Client: An arginine on a loop of the Plasmodium BolA-like protein sits among glutamates from my antibody Fv, and I want to understand the site around it.

The target sequence is: MSVQKVIEEKLSSALKPTFLELVDKSCGCGTAFDAVIVSSDFDSKRLLDRHRMVNDVIKNELPNIHAFSMKCHTPTEFDKLKGSQP

The starting design is: VH: EVQLVESGGGLVQPGRSLRLSCTASGFDFEDQDMSWVRQAPGKGLEWVAEIFISGDSAHTEYAESVKGRFTISRDDSKSIVYLQMNSLRTEDTALYYCTRVEYIEDDDGGNVSEKMDVWGKGTTVTVSS VL: DIQMTQSPSSVSASVGDRVTITCRASQSVGNYLNWYQQKPGKAPKLLIYAASTLESGVPSRFSGSGSGTDFTLTISSLQPEDFASYFCQQDGEGGMTFGGGTKVEME

Co-folded model of the target and the binder:
């Protein structure tokens, strides 16, 4: 199972996201990702706490990843972004 | 120019209340997290409270020493942060700074931390019998 | 709560001196350690964030290093405007904590 699928399965199981998008930026090598994660588990959490929640979930995969960039939204925040698309 | 201006400090007796105000200018206030930090005379810095946006609402966190007595709030239409201080004690005597909180992302791993990049000049609260 | 131990509490130095200030966390904070400068009668000013990254407009004579529990702020050649107090700050779980401060004074 690819690193990307492992990360997707772990995030889905732990955070129960209403939206999850993980894009491999390393030409399929599994060493750099951009993530958009939308979960109600981020409600009332500061951005730094949200990032730490994600990092805890994927802590075993992170050592082999050069770059893991993420956007961590609540469903309400994400709905506002969709409404303000340029 | 980015500015934070605190007001509302003064001399009060223990058990009384004060409300501090912090007026922000020069940036988009409604998207910014804000904090209060205090400094007792001759002492170091102590974080007091933070107000941050999550979803469509403001949320708050407090230092244990002020929890239940202090309330941070904001008025986005006026670009003001408040600190309502109830049941004041002599150990609350300090210079109170308003700060802007910015988030920093690590380039490599998506880690985030906070920095307080803008500070006001502070307003003095003296709690004395 | 994470305690921050900062040393020395004060240092006497002359213009041109190299000054080193240390900060130790009671448990690992990764690289999430900031440094602030506070001149007498003024508000604190952010110097360094993420242990080693200079805030915009901060002179290159300031540098930060360290990770985990042990951090260092260095002023490579002290200037007259650098006489001030310096504070480390962690932004770990459960809130923020500042070190006790280091006062850099003219000898």

Consultant: That is target R46, paired with heavy-chain E50, E61 and E114. Numbering runs sequentially along each chain, without an antibody scheme. Every structure and binding effect we discuss is computed, not measured.

Client: Round one substitutes G to L at heavy-chain position 55. What happens?

Consultant: G55, in CDR-H2, hydrogen bonds through its backbone to target E77. The substitution is predicted to destabilize the complex, so the start remains the running best. No reliable pose emerges; the loop may need glycine's flexibility or small size.

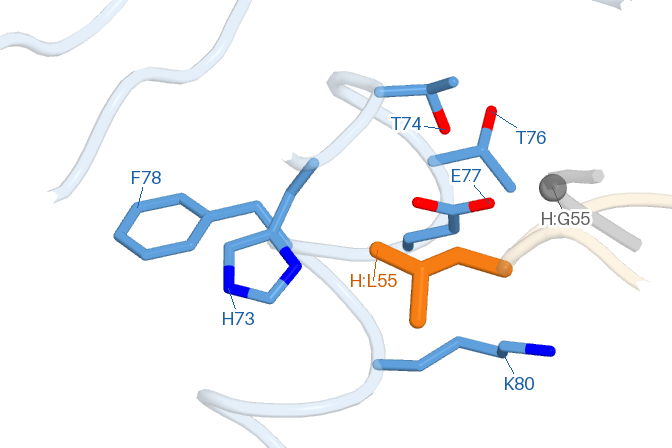
G to L at heavy-chain position 55, overlaid on the earlier pose near target T76, E77 and K80, with the old side chain gray, the new orange and the target blue. Dashes in these pictures mark polar contacts in a single prediction; some don't hold up in repeat predictions, and the text doesn't count them.

Client: Round two combines G to Q at light-chain position 92 with M to E at light-chain position 96.

Consultant: Both CDR-L3 residues graze target R46, and G92 also grazes target R52. The pair ranks about level with the start and is not kept. Its pose is uncertain, so I cannot say whether the new glutamate reaches an arginine.

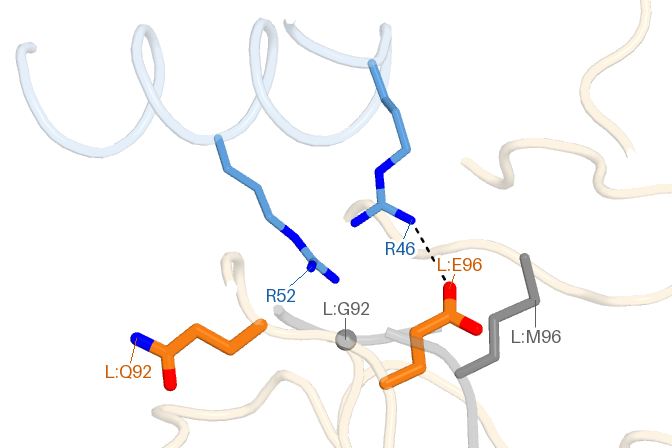
G to Q at light-chain position 92 and M to E at 96, with target R46 and R52.

Client: What about round three, N to T at heavy-chain position 111?

Consultant: N111, in CDR-H3, only brushes target H51 and N55. Threonine is predicted to be harmless, without displacing the running best. Its placement is unresolved, but the asparagine probably has little to lose.

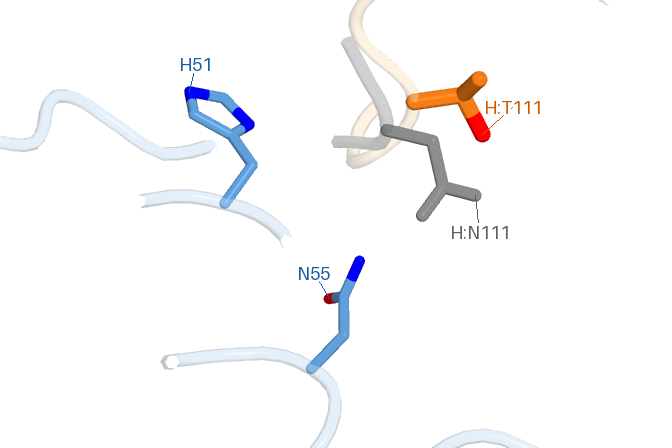
N to T at heavy-chain position 111, with target H51 and N55.

Client: Round four is E to D at light-chain position 93.

Consultant: E93 lies just within reach of target R52. The modelled interaction is essentially unchanged, and glutamate stays. Aspartate makes the same marginal contact, as might be expected with the charge preserved.

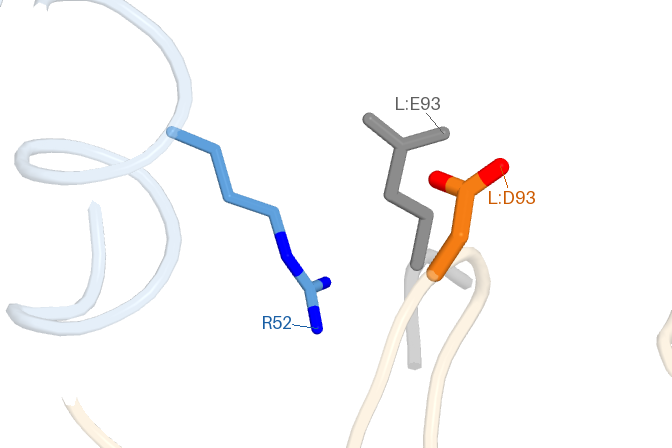
E to D at light-chain position 93, with target R52.

Client: And round five, G to I at heavy-chain position 110?

Consultant: The backbone of this CDR-H3 glycine hydrogen bonds to target H51 and to the backbone of target F68. The variant is a far better predicted binder and becomes the running best.

I110 gives up those bonds but rests against A67 and F68 on the target's strand, so burying nonpolar surface probably explains the gain. Nearby, heavy-chain Y103 picks up target L48, heavy-chain D108 meets target A67, and the light-chain G92 backbone bonds to target R52. Heavy-chain V112 loses target L47.

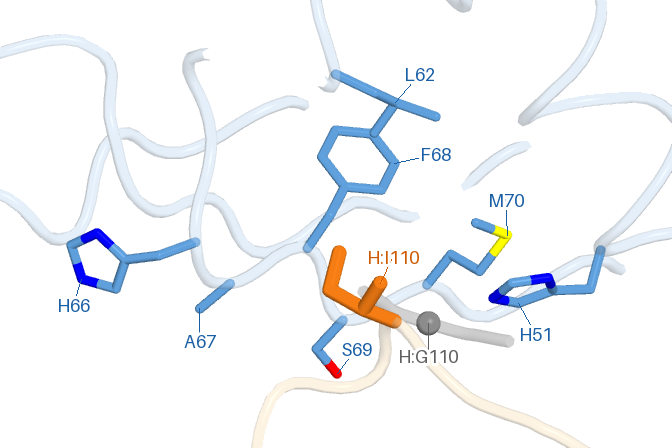
G to I at heavy-chain position 110, with target H51, L62, A67 and F68.

Client: Round six makes F to L at heavy-chain position 52.

Consultant: F52, in CDR-H2, lies along target S44, K45 and R46. Leucine ranks far lower and is dropped. There is no dependable pose to inspect, though a branched side chain may cover this loop less well than a flat ring.

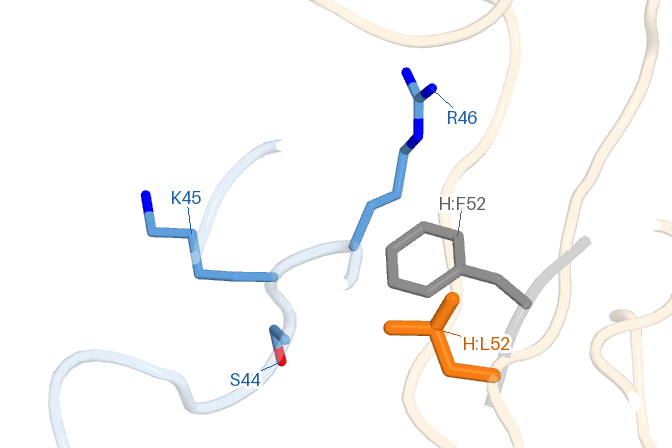
F to L at heavy-chain position 52, with target S44, K45 and R46.

Client: How does round seven go, with D to Y at heavy-chain position 56?

Consultant: D56, also in CDR-H2, forms a salt bridge with target K80. The modelled interaction gets much weaker, so aspartate stays. Tyrosine cannot be placed with confidence; the lost charge, the added bulk or both could be responsible.

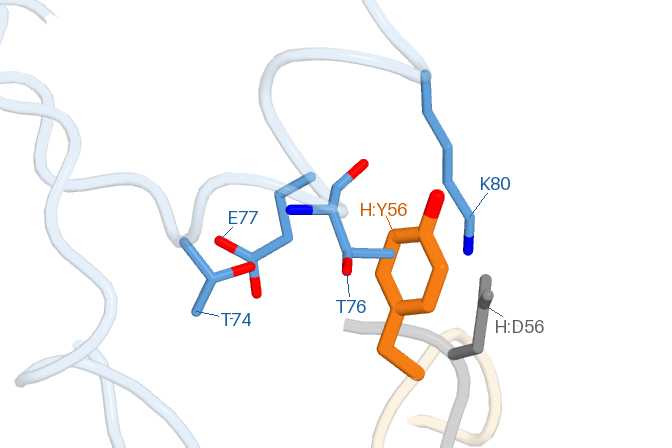
D to Y at heavy-chain position 56, overlaid on the earlier pose near target T76, E77 and K80.

Client: Round eight is V to A at heavy-chain position 112.

Consultant: V112, in CDR-H3, touches L48 and H51 on a target helix. Alanine is predicted to stabilize the complex and joins I110 in the running best. It touches only H51, while the heavy-chain I110 backbone gains hydrogen bonds to target H51 and N55. A smaller side chain seems to let the loop settle against the helix.

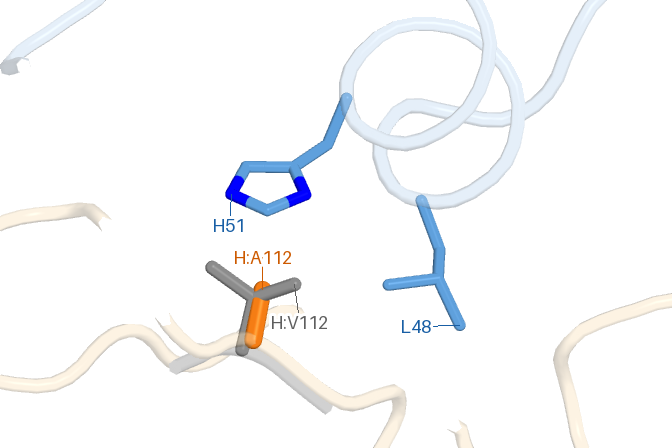
V to A at heavy-chain position 112, with target L48 and H51.

Client: What does F to Q at heavy-chain position 52 do in round nine?

Consultant: The ring still spans target S44 through R46 in the running best. Replacing it is predicted to be very harmful, and F52 stays. Glutamine contacts only R46. Heavy-chain S54 loses its hold on target S44, and heavy-chain I110 its bond to target H51. New backbone bonds from light-chain D91 and G92 to target R46 apparently cannot compensate.

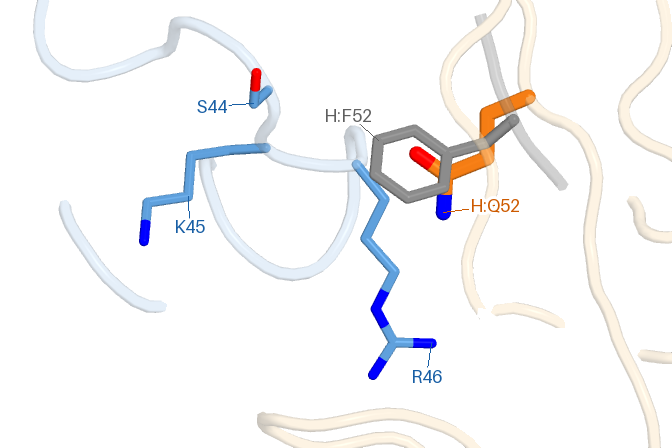
F to Q at heavy-chain position 52, with target S44, K45 and R46.

Client: Round ten tries F to N at heavy-chain position 52.

Consultant: Starting from the same ring contacts, this gives a far poorer predicted binder, which is set aside. Asparagine scarcely reaches target R46. The same light-chain bonds appear, but heavy-chain S54 and I110 both lose contacts, suggesting that a short polar group leaves the wider interface unsupported.

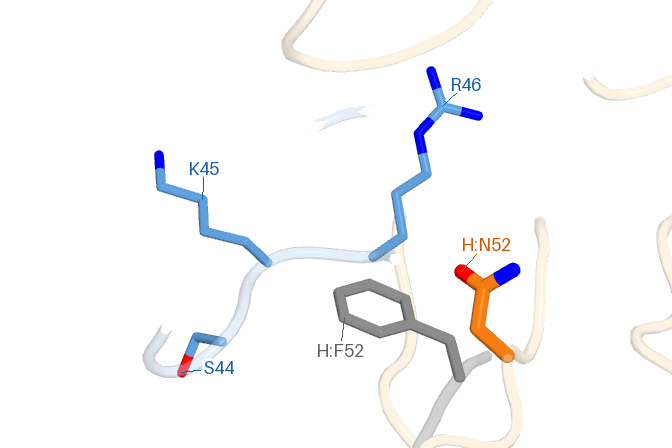
F to N at heavy-chain position 52, with target S44, K45 and R46.

Client: And F to G at heavy-chain position 52, in round eleven?

Consultant: This removes the side chain covering target S44, K45 and R46. It is predicted to destabilize the complex greatly and is not kept. Glycine makes no lasting contact, and heavy-chain S54 loses target S44 and R50, although heavy-chain H59 now leans on R46. I infer that the ring both covers the loop and positions its neighbours.

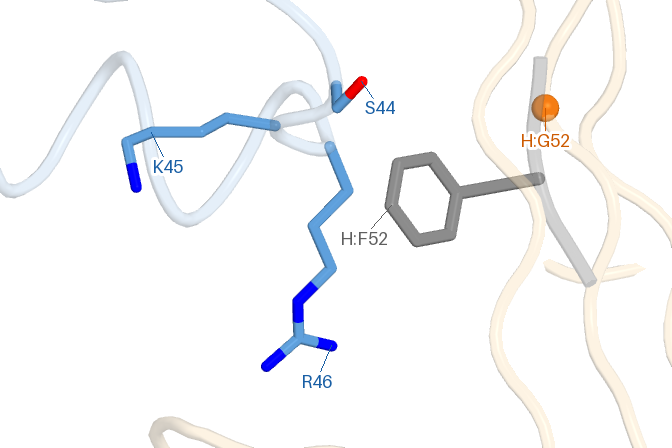
F to G at heavy-chain position 52, with target S44, K45 and R46.

Client: Round twelve pairs Y to F at heavy-chain position 103 with D to S at heavy-chain position 108.

Consultant: Both are in CDR-H3. Y103 rests on target L47 and L48, while D108 touches target H66 and A67 and bonds backbone to backbone with F68. The modelled interaction gets stronger, and both substitutions enter the running best.

F103 keeps the leucines and adds target H51. S108 retains just the backbone bond, and heavy-chain I110 extends to target L62. Snugger nonpolar packing is a plausible reason, but neither substitution can be credited alone.

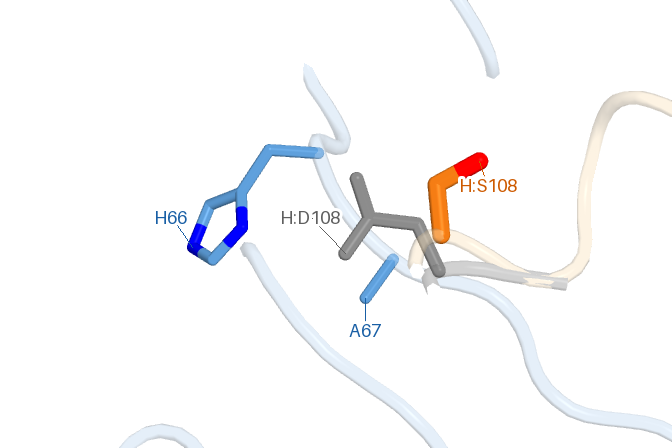
D to S at heavy-chain position 108, with target H66 and A67.

Client: Round thirteen has F to W at heavy-chain position 52 and E to Y at heavy-chain position 114.

Consultant: F52 covers target S44 through R46; E114, in CDR-H3, touches target L48 and forms a salt bridge with R46. The pair ranks lower and is dropped.

W52 contacts R46 and bonds to the S44 backbone, but leaves K45. Y114 lies against R46 and L48, trading the salt bridge for bonds to the target backbone at L47 and L48. Heavy-chain H59 and light-chain Y32 lose hydrogen bonds to target S44 and H51 respectively. Either larger side chain might disturb the fit.

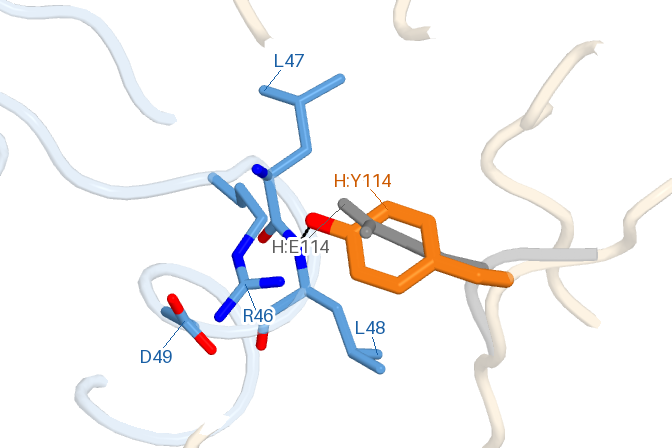
E to Y at heavy-chain position 114, with target R46, L47, L48 and D49.

Client: What of round fourteen, A to L at heavy-chain position 112?

Consultant: A112 sits against target H51. Leucine makes a much poorer predicted binder, so alanine stays. L112 reaches target R52 as well, and light-chain D91 gains a salt bridge there. However, heavy-chain G109 and I110 lose their backbone bonds to target H51, and I110 leaves A67. Bulk probably props the loop away, which fits alanine also outranking valine.

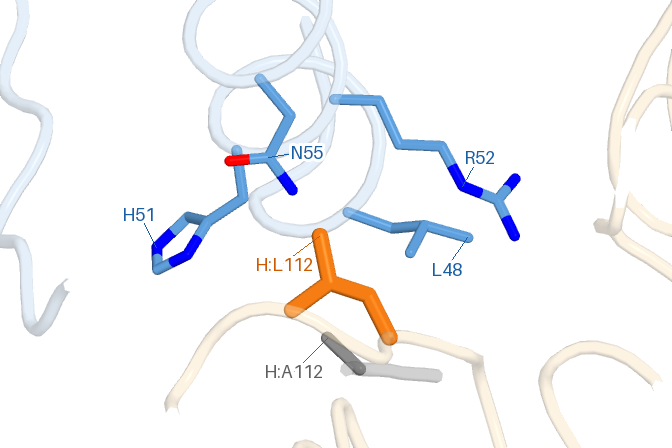
A to L at heavy-chain position 112, with target L48, H51, R52 and N55.

Client: Round fifteen takes G to Q at light-chain position 92 by itself.

Consultant: G92 bonds through its backbone to target R52. The substitution is predicted to be neither helpful nor harmful, and is left out. Glutamine keeps that bond and adds packing and a side-chain hydrogen bond with R52. Heavy-chain I110 and light-chain Y32 lose bonds to target H51, perhaps cancelling the benefit.

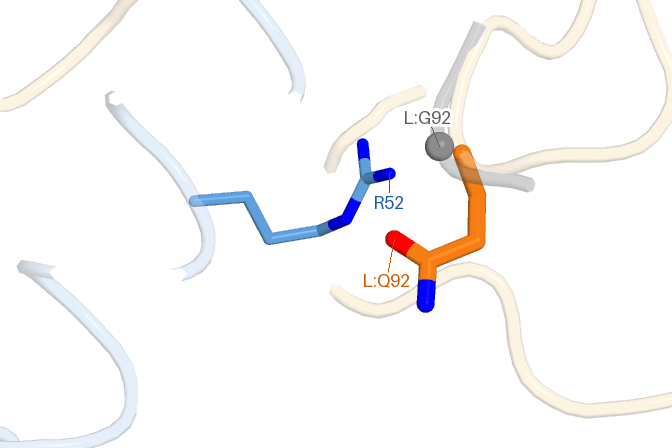
G to Q at light-chain position 92, with target R52.

Client: Round sixteen is S to T at heavy-chain position 54.

Consultant: S54, in CDR-H2, hydrogen bonds to target R50 and the backbone of S44. The ranking hardly moves, and serine stays. Threonine only skims target S44, K45, R50 and E77, while heavy-chain D56 gains packing against target K80. The contacts do not explain why losing those bonds costs so little.

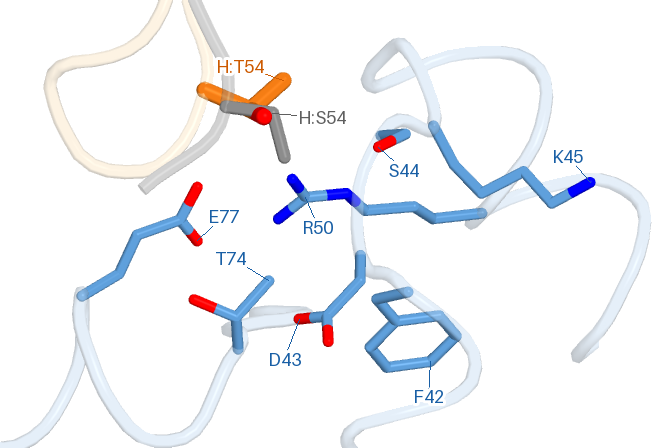
S to T at heavy-chain position 54, with target S44, K45, R50 and E77.

Client: Round seventeen combines E to F at heavy-chain position 114 with D to L at light-chain position 91.

Consultant: Both touch target L48, and E114 pairs with target R46. Together the substitutions are predicted to be harmless, and the running best stands. F114 contacts R46 and L48 without the salt bridge. L91 keeps L48 and gains a backbone bond to target R52 as light-chain G92 loses its own. Heavy-chain E61 is also no longer close to the like-charged target D49, so gains and losses may balance.

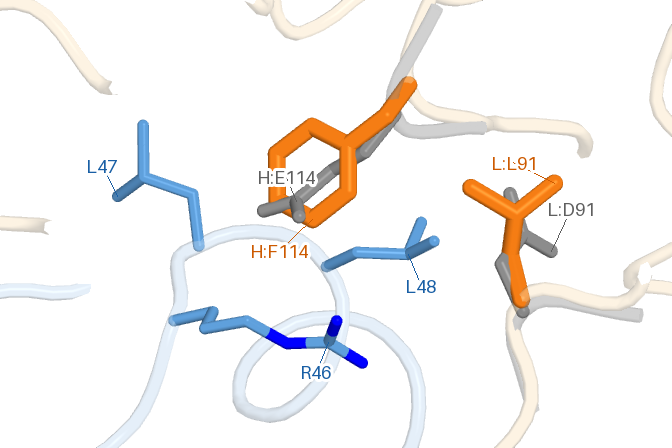
E to F at heavy-chain position 114 and D to L at light-chain position 91, with target R46, L47 and L48.

Client: Which design is best overall?

Consultant: The one from round twelve, which ranks far higher than the start and has a confidently predicted interface. Its substitutions are all in the heavy chain: Y to F at position 103, D to S at 108, G to I at 110 and V to A at 112.

Its sequence is: VH: EVQLVESGGGLVQPGRSLRLSCTASGFDFEDQDMSWVRQAPGKGLEWVAEIFISGDSAHTEYAESVKGRFTISRDDSKSIVYLQMNSLRTEDTALYYCTRVEFIEDDSGINASEKMDVWGKGTTVTVSS VL: DIQMTQSPSSVSASVGDRVTITCRASQSVGNYLNWYQQKPGKAPKLLIYAASTLESGVPSRFSGSGSGTDFTLTISSLQPEDFASYFCQQDGEGGMTFGGGTKVEME

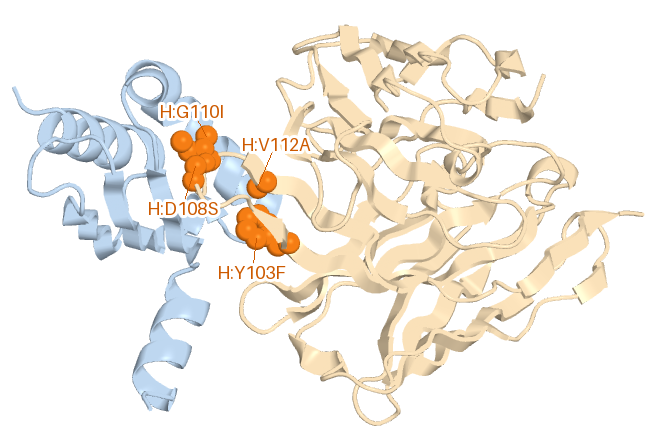
The whole final complex, with the target pale blue, the binder pale orange and side chains that differ from the start as orange spheres.

Client: So what does this target want from a binder?

Consultant: In CDR-H3, the predictions favor a nonpolar side chain, here isoleucine, at heavy-chain 110 against target L62, A67 and F68, and a small one at heavy-chain 112 beside target H51. They favor heavy-chain F103 and S108 as a pair, with the ring on the target's helix and the serine backbone on its strand.

In CDR-H2, they favor keeping heavy-chain F52 across the target's R46 loop, G55 beside target E77 and acidic D56 opposite target K80. Heavy-chain E50 and E114 complement R46, though the latter's charge is dispensable in at least one combination.

They argue against leucine, polar amides or glycine at heavy-chain 52, and against bulk at heavy-chain 55, 56 and 112. The light-chain substitutions tried near target R52 bring no predicted gain, even when they add contacts.